# Tuning a minibinder against a lipocalin-like protein from Bergeyella zoohelcum

A lone phenylalanine in an acidic loop is the landmark of this site on a lipocalin-like domain-containing protein from Bergeyella zoohelcum. Beside it lie strands that mix greasy side chains with carboxylates. Every structure and outcome described here was computed, and none was measured.

Target sequence: MKKLLLSTLVAMSFVACDRDSDSPIVGTWKISKENVYDGKTNALLISQDVAPCENKNTIQFFNDGKLQSHTFEELNGVCEDMGTDQGTYTYNANTKMLRMETPVGTFTDEVLKLTDTELEVADDTGGEDFNGDGVNDRYTLLFTRVN

Starting binder, 73 residues: MRRYLYKKPFGPPRKSFYEKSKKFLEDVLEIADLTEEDREDILYVIENIEDLSGKEINAFQIKIYLKYREQLQ

Modelled complex:
């Protein structure tokens, strides 16, 4: 019996297409839930699905720092397309602060969760003591990624 | 009872938000055994709802819901 010695070095044919990726916040996000967390225990006190029609509301963050919201409203039993609003944003991943400038004002929200599929923001920085336990609680909006 | 807590993030509160918020508070007036102070506060918010910010209305609704949640189930 002859021993076969296979000394073939497999040339790596991998071609790395190293592209700059967009910021994780870039994309389109659909409103999903409103949440309230106990500031003392971090327990979920309230979790409520956003109802149809309003659950069609989206916000899109562009890579160039622009944003676009698209909103819907139920009027006389009919879900009406209320159109889009334009704005700008910055997101600081170190501080988790999302600053948005819109036709109706400037908003600064803390990003509590940002994954490939979920974005959760505090609707108000600082919150309020909703349950009277002496520690401010948190009202949040949870979005799911569309794109 | 579904509480309507939605705050619209971009723009003034919409008419539907005011209507749904008033409806929630009216249901609380009917269902819950309120203190006199809480009843008067709810009536004030209902009467003046279009003069309040969406943040103020939402914060008030959350406080009322949490205080009386066992009666609102």
């Amino acid at each position: 019996m002859k021993k076969l010695l296979l000394s073939t070095l497999v040339a790596m044919s991998f071609v790395a297409c190293d592209r700059d990726s967009d910021s994780p916040i870039v994309g389109t996000w659909k409103i999903s839930k409103e949440n309230v967390y106990d500031g003392k225990t971090n327990a979920l006190l309230i979790s409520q699905d956003v109802a149809p029609c309003e659950n069609k509301n989206t916000i899109q963050f562009f890579n160039d720092g622009k944003l676009q919201s698209h909103t819907f409203e139920e009027l006389n039993g009919v879900c009406e397309d209320m159109g889009t609003d334009q704005g700008t944003y910055t997101y600081n991943a170190n501080t988790k602060m999302l600053r948005m400038e819109t036709p109706v004002g400037t908003f600064t929200d803390e990003v509590l969760k940002l994954t490939d599929t979920e974005l959760e923001v505090a609707d108000d920085t600082g919150g309020e003591d909703f349950n009277g336990d002496g520690v401010n609680d948190r009202y949040t909006l949870l979005f799911t990624r569309v794109n | 009872m579904r509480r309507y807590l939605y705050k619209k993030p971009f723009g003034p509160p919409r008419k539907s938000f005011y209507e749904k918020s008033k409806k929630f508070l009216e249901d609380v007036l009917e269902i819950a055994d309120l203190t006199e102070e809480d009843r008067e506060d709810i009536l004030y918010v209902i009467e003046n709802i279009e003069d309040l910010s969406g943040k103020e209305i939402n914060a008030f609704q959350i406080k009322i819901y949490l205080k009386y949640r066992e009666q609102l189930q």

The binder initially laid its N-terminal loop across the target's strands. Its first helix met the target's Glu73 and Glu74, and its third covered that phenylalanine, Phe130, along with Leu45 and Ile46. Each candidate carried mutations in the binder and was compared with the parent sequence, the best design up to that point.

## 1. L66Q

L66Q came out far behind in the prediction. Leu66, in the binder's third helix, had rested against the target's Leu45, Ile46, Phe130 and Asn131. With glutamine, the binder could not be placed reliably, probably because a polar amide suited this largely hydrophobic patch poorly.

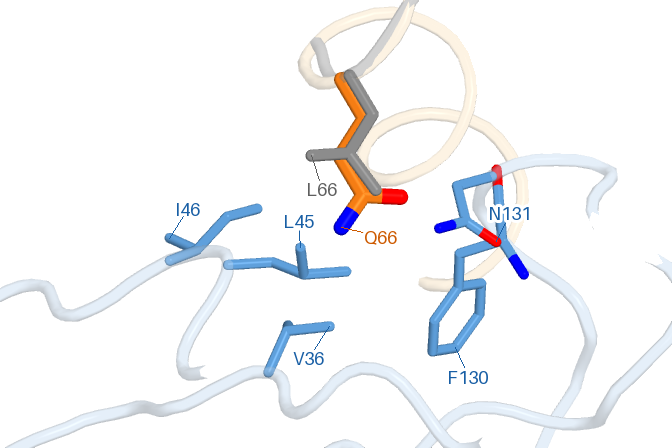
L66Q overlaid on the earlier pose near target Leu45, Ile46 and Phe130, with the old side chain gray, the new one orange and target residues blue. Throughout, dashed lines are the polar contacts of just the one model drawn; only those that persist from model to model count as bonds in the text.

## 2. Y6K

Y6K was predicted to bind much more weakly. The binder's loop residue Tyr6 had touched the target's Ile31, Glu34 and Val50, hydrogen bonding to Asn57 and, through its backbone, to Glu34. No trustworthy pose emerged with lysine, whose charge apparently could not replace the ring.

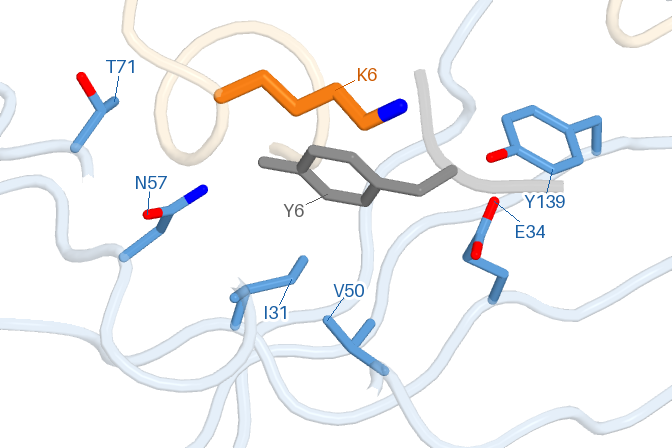
Y6K overlaid on the earlier pose near target Ile31, Glu34, Val50 and Asn57.

## 3. R14Q

R14Q scored above the parent sequence and was carried forward. In the binder's loop, Arg14 had formed a salt bridge with the target's Glu73, a hydrogen bond to Thr71 and a contact with Met82. Glutamine kept only Glu73, now through a hydrogen bond. The salt bridge seemed dispensable, though these contacts did not explain the gain.

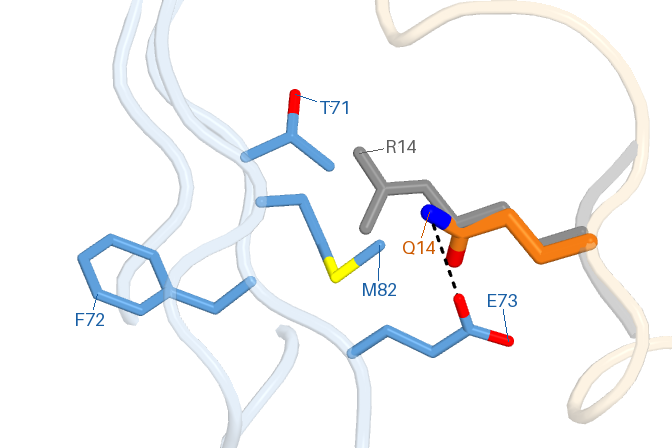
R14Q beside target Thr71, Glu73 and Met82.

## 4. L5E + K7W

L5E + K7W came out level in the prediction, so the parent sequence stayed. Binder position 5 only grazed the target with either side chain, while position 7 traded the target's Leu141 for Phe143. Binder Tyr6 also reached the target's Tyr139. Swapping one hydrophobic contact for another may have changed little.

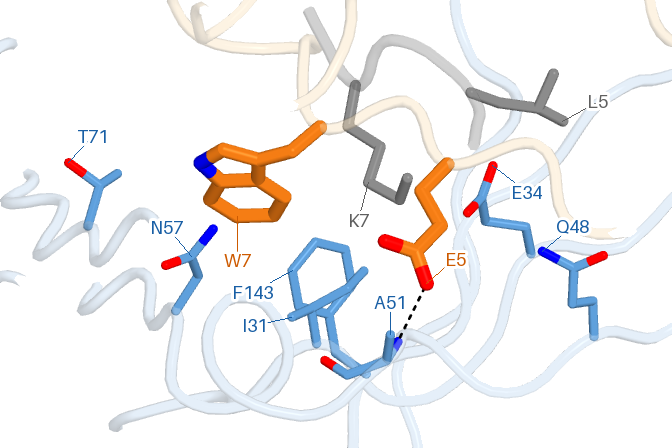
L5E + K7W near target Ile31, Glu34 and Phe143.

## 5. K63F

K63F scored below the parent sequence. From the binder's third helix, Lys63 had lain against the target's Phe130 and formed a salt bridge with Glu128. Phenylalanine lost the bridge and merely brushed Phe130, suggesting that a flexible, charged chain fitted the acidic loop better than a rigid ring.

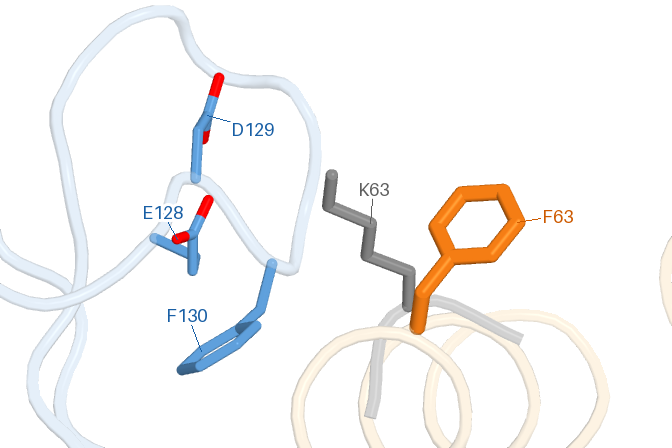
K63F beside target Glu128, Asp129 and Phe130.

## 6. K7Q + R69Q

K7Q + R69Q was predicted to bind more tightly and became the parent sequence. Binder Gln7 kept the contact with the target's Leu141 and added a hydrogen bond to Glu54. In the third helix, Gln69 gave up the arginine's hydrogen bond to the backbone of target Leu45. Binder Ala59 met the target's Glu128, while Lys63 lost its bridge there. The new hydrogen bond may have helped, but neither mutation was tested alone.

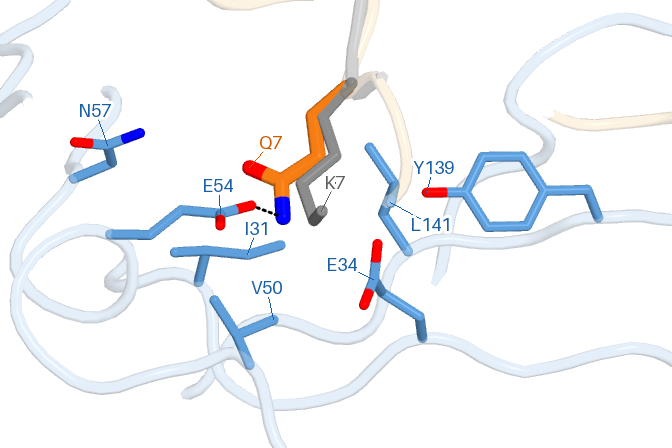
K7Q near target Glu54 and Leu141.

## 7. Q14R + E19L

With Q14R + E19L, the binder came out ahead in the prediction, and both mutations were kept. The restored Arg14 spanned the target's Thr71, Glu73 and Met82, where glutamine had touched only Glu73. Position 19, in the first helix, made no lasting target contact before or after. Elsewhere, binder Lys8 and Lys55 gained hydrogen bonds to the target's Thr125.

Since removing this arginine had helped earlier, its value may depend on context, or Leu19 may have acted indirectly. The pair could not separate those possibilities.

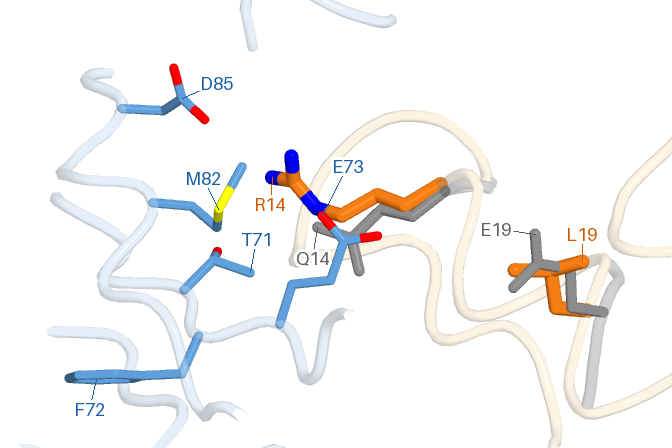
Q14R + E19L, with target Thr71, Glu73 and Met82.

## 8. Y4R + L5E

Y4R + L5E scored far below the parent sequence. Binder position 4 stayed clear of the target, but Glu5 lost the leucine's contacts with the target's Glu34 and Tyr139. The pose shifted, and binder Arg3 lost its hydrogen bonds to target Gln48. Repulsion from Glu34 was plausible, although L5E had been tolerated in candidate 4, when position 5 was hardly engaged.

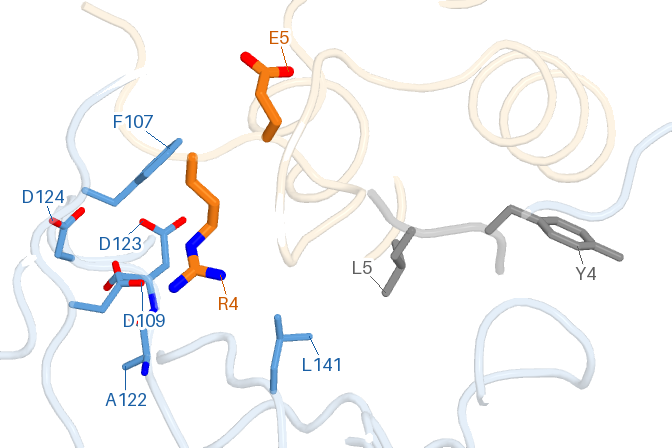
Y4R + L5E, with the old binder overlaid on the new pose near target Phe107, Asp109 and Asp123.

## 9. I62V

Predicted binding was much weaker with I62V. Valine kept the third-helix contacts of Ile62 with the target's Val36 and Phe130, even adding Ile46 and Tyr139. However, binder Lys8 and Lys55 lost their hydrogen bonds to target Thr125. Removing one methylene may have let the helix settle differently, at a cost elsewhere.

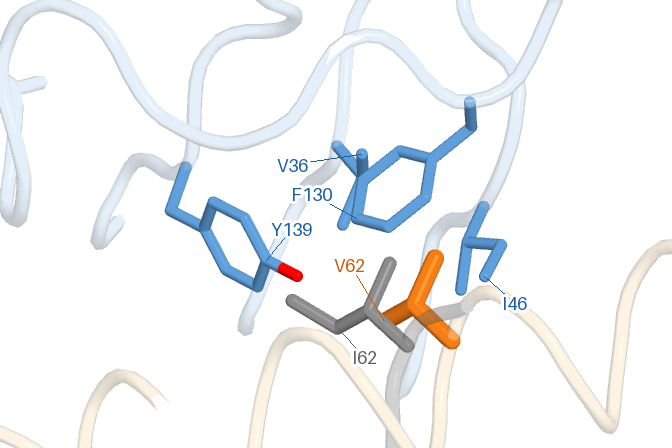
I62V among target Val36, Ile46, Phe130 and Tyr139.

## 10. K8N + F10K

K8N + F10K fell far behind in the prediction. Binder Lys8 had formed a salt bridge with the target's Asp109, hydrogen bonded to Asp123 and Thr125, and leaned on Phe107. Binder Phe10 had nestled among the target's Ile31, Asn57, Thr58, Ile59, Ser69 and Phe143. Both replacements lost these contacts and the pose moved. Losing either the charged anchor or the aromatic one could have been responsible.

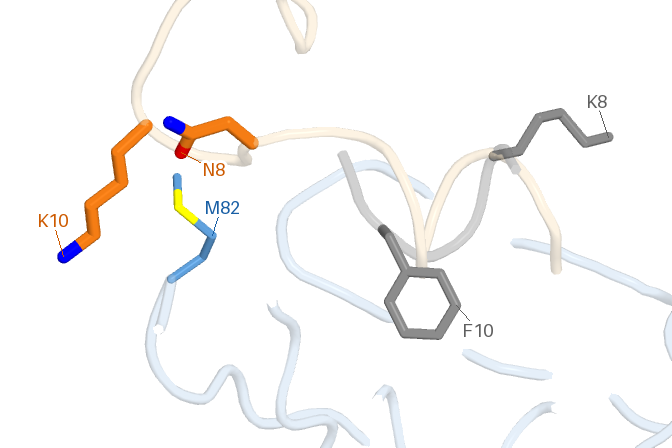
K8N + F10K, with the old binder overlaid on the new pose near target Met82.

## 11. N58K + L66Q

N58K + L66Q was predicted to bind far more weakly. In the binder's third helix, Asn58 had only skimmed the target's Tyr139, whereas Leu66 had covered the patch around Phe130. The variant had no dependable pose. L66Q alone had done the same in candidate 1, making it the likelier cause.

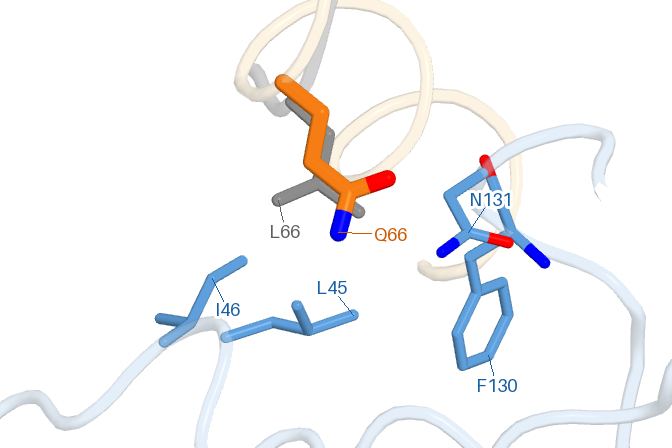
L66Q overlaid on the earlier pose near target Leu45, Ile46, Phe130 and Asn131.

## 12. Q7K + K8G

Q7K + K8G scored far below the parent sequence. Binder position 7 moved from the target's Leu141 to Asp123, and Gly8 retained none of the lysine's contacts. Lys7 did not recover the salt bridge to target Asp109, suggesting that the placement of the charge mattered. Glycine may also have loosened the loop.

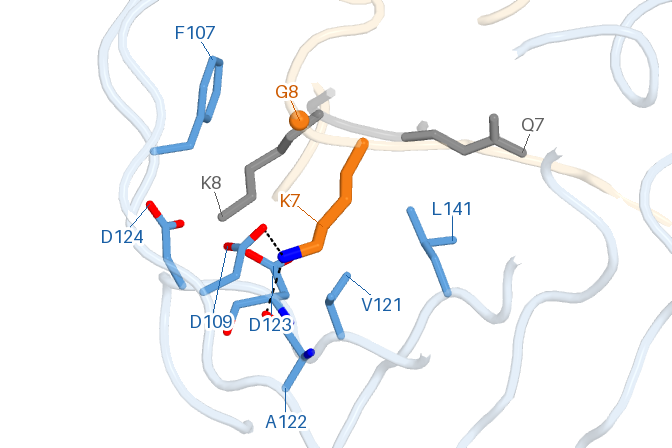
Q7K + K8G near target Phe107, Asp109, Asp123 and Leu141.

## 13. R3H

R3H scored about the same as the parent sequence and was not adopted. Like the arginine, binder His3 touched the target's Ile46 and made a backbone hydrogen bond to Gln48, though the side-chain bond was gone. The backbone probably did most of the work here.

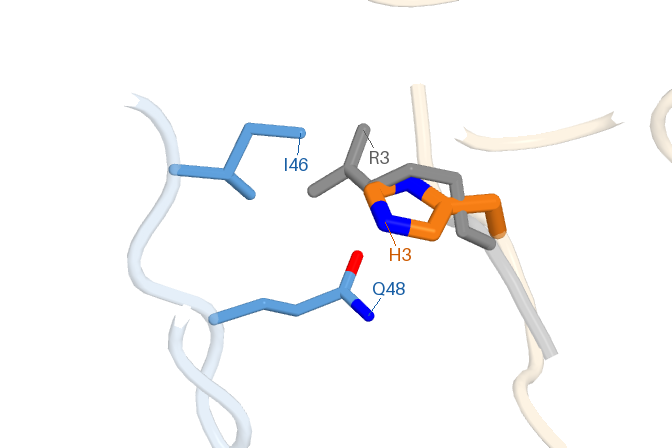
R3H beside target Ile46 and Gln48.

## 14. L5F + G11F

The prediction put L5F + G11F far behind. Binder Phe5 left the target's Tyr139 and spread over Ile31, Glu34, Val50 and Leu141, while Phe11 made only glancing contacts. Binder Gln7 lost target Leu141, and Lys8 lost its backbone bond to target Asp123. Either ring may have pushed the loop out of position.

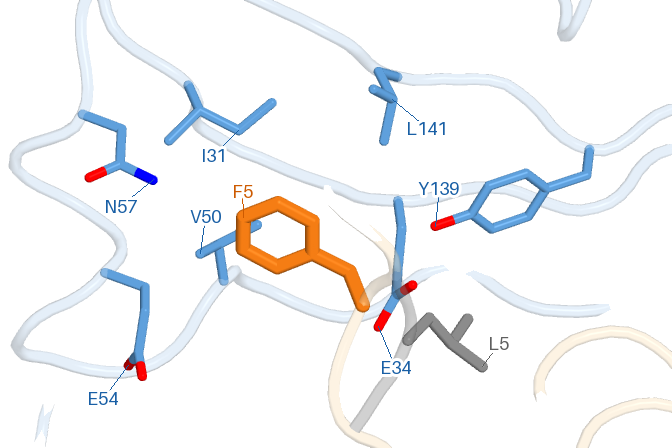
L5F among target Ile31, Glu34, Val50 and Leu141.

## 15. L5A + K20M

L5A + K20M was predicted to bind much more weakly. Binder Ala5 lost the target's Glu34 and Tyr139, and methionine removed the first helix's salt bridge from Lys20 to target Glu74. The binder adopted a different pose, with Met20 against the target's Gln48, Asp49 and Ala51. Either lost contact may have helped orient it.

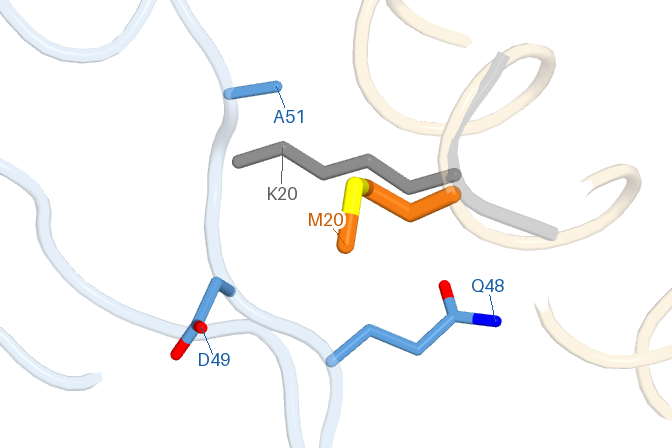
K20M, with the old binder overlaid on the new pose near target Gln48, Asp49 and Ala51.

## 16. Y6W + S16N

Y6W + S16N came out far behind in the prediction. By now binder Tyr6 only brushed the target, as did tryptophan. In the first helix, Ser16 had held the target's Glu73 through backbone and side-chain hydrogen bonds, but asparagine bonded to the backbone of Glu74 instead. Binder Lys8 also lost target Asp123. Serine's short reach may have suited Glu73, although tryptophan could have disturbed the loop.

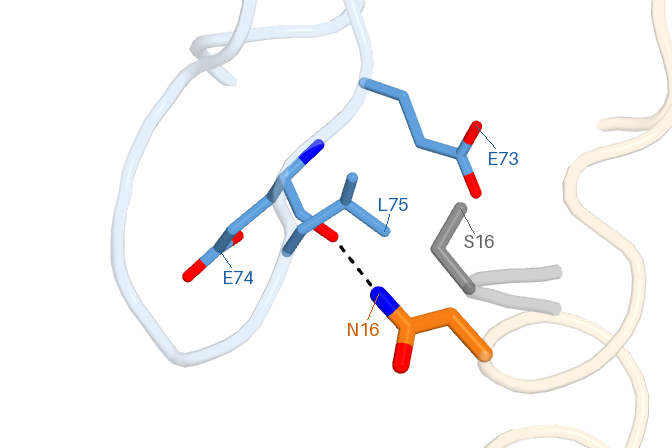
S16N beside target Glu73, Glu74 and Leu75.

## 17. L66M

L66M scored far below the parent sequence. Methionine touched the same target residues as leucine: Leu45, Ile46, Phe130 and Asn131. Farther away, binder Arg2 and Arg3 each lost a hydrogen bond. The local contacts did not explain the drop, but together with L66Q it suggested a need for leucine's branched shape as well as its hydrophobicity.

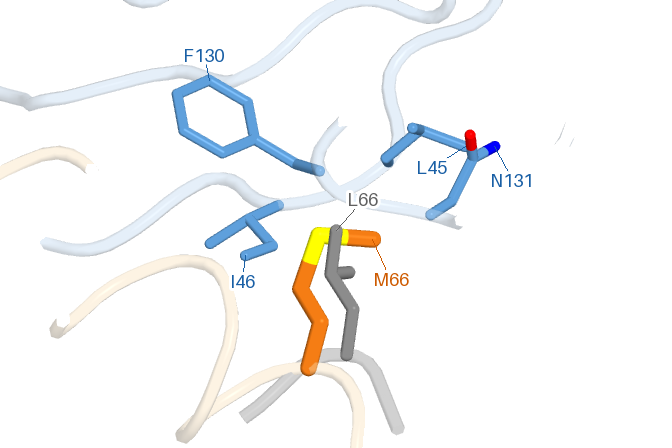
L66M against target Leu45, Ile46, Phe130 and Asn131.

## 18. L5V + K8Y

For L5V + K8Y, predicted binding was far weaker. Binder Val5 exchanged the target's Glu34 and Tyr139 for Val50. Binder Tyr8 lay against the target's Asp109, Asp123 and Leu141 without the lysine's salt bridge or hydrogen bonds, and the pose shifted. As with asparagine and glycine, the missing charge was a plausible cause, though again not isolated.

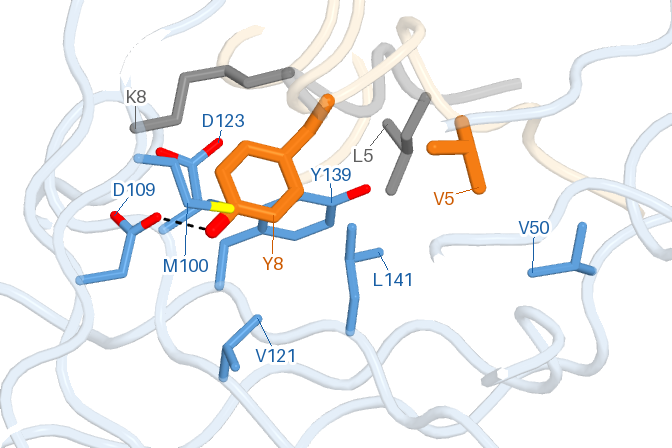
L5V + K8Y near target Val50, Asp109, Asp123 and Leu141.

## 19. R2Q + L5F

R2Q + L5F scored far below the parent sequence. Binder Arg2 had touched the target's Gln48 and Ala51 and hydrogen bonded to the backbone of Asp49, while glutamine only grazed Gln48. Phe5 again took target Leu141 as Gln7 lost it, and Lys8 lost its bridge to target Asp109. The repeated pattern hinted that a ring at position 5 crowded the loop.

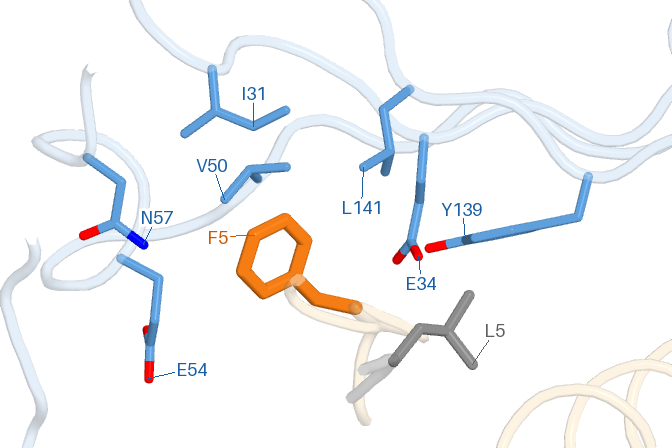
L5F near target Ile31, Val50 and Leu141.

## What this target wants

Candidate 7 was the best overall, differing from the start by K7Q + E19L + R69Q. It came out far ahead of the starting binder in the prediction, with a confidently modelled interface.

Final sequence: MRRYLYQKPFGPPRKSFYLKSKKFLEDVLEIADLTEEDREDILYVIENIEDLSGKEINAFQIKIYLKYQEQLQ

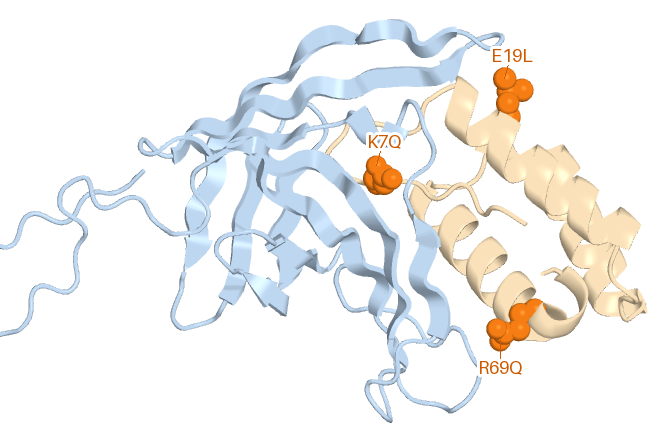
The final complex, with the target pale blue, the binder pale orange and the side chains that differ from the start as orange spheres.

The predictions favored precisely fitted aliphatic side chains in the binder's third helix: Leu66 against the target's Leu45, Ile46 and Phe130, and Ile62 against Val36 and Phe130. Even conservative swaps were costly. Next to them, binder Lys63 suited the target's Glu128 better than phenylalanine did.

In the binder's loop, the predictions favored a positive Lys8 at the target's Asp109 and Asp123, an aromatic Phe10 near Ile59 and Phe143, and a medium-sized Leu5 at Tyr139. In the first helix, they favored a small hydrogen-bonding Ser16 at the target's Glu73 and a positive Lys20 at Glu74. All these preferences rested on paired mutations and were less certain. Binder position 3 accepted histidine, and position 14 worked with glutamine or arginine, depending on context.

The changes to avoid, as modelled, were polar or unbranched replacements for Leu66, shortening Ile62, lysine at position 6, neutralizing Lys8 and crowding the loop with rings at position 5. New local contacts repeatedly failed to pay off when established ones were lost elsewhere.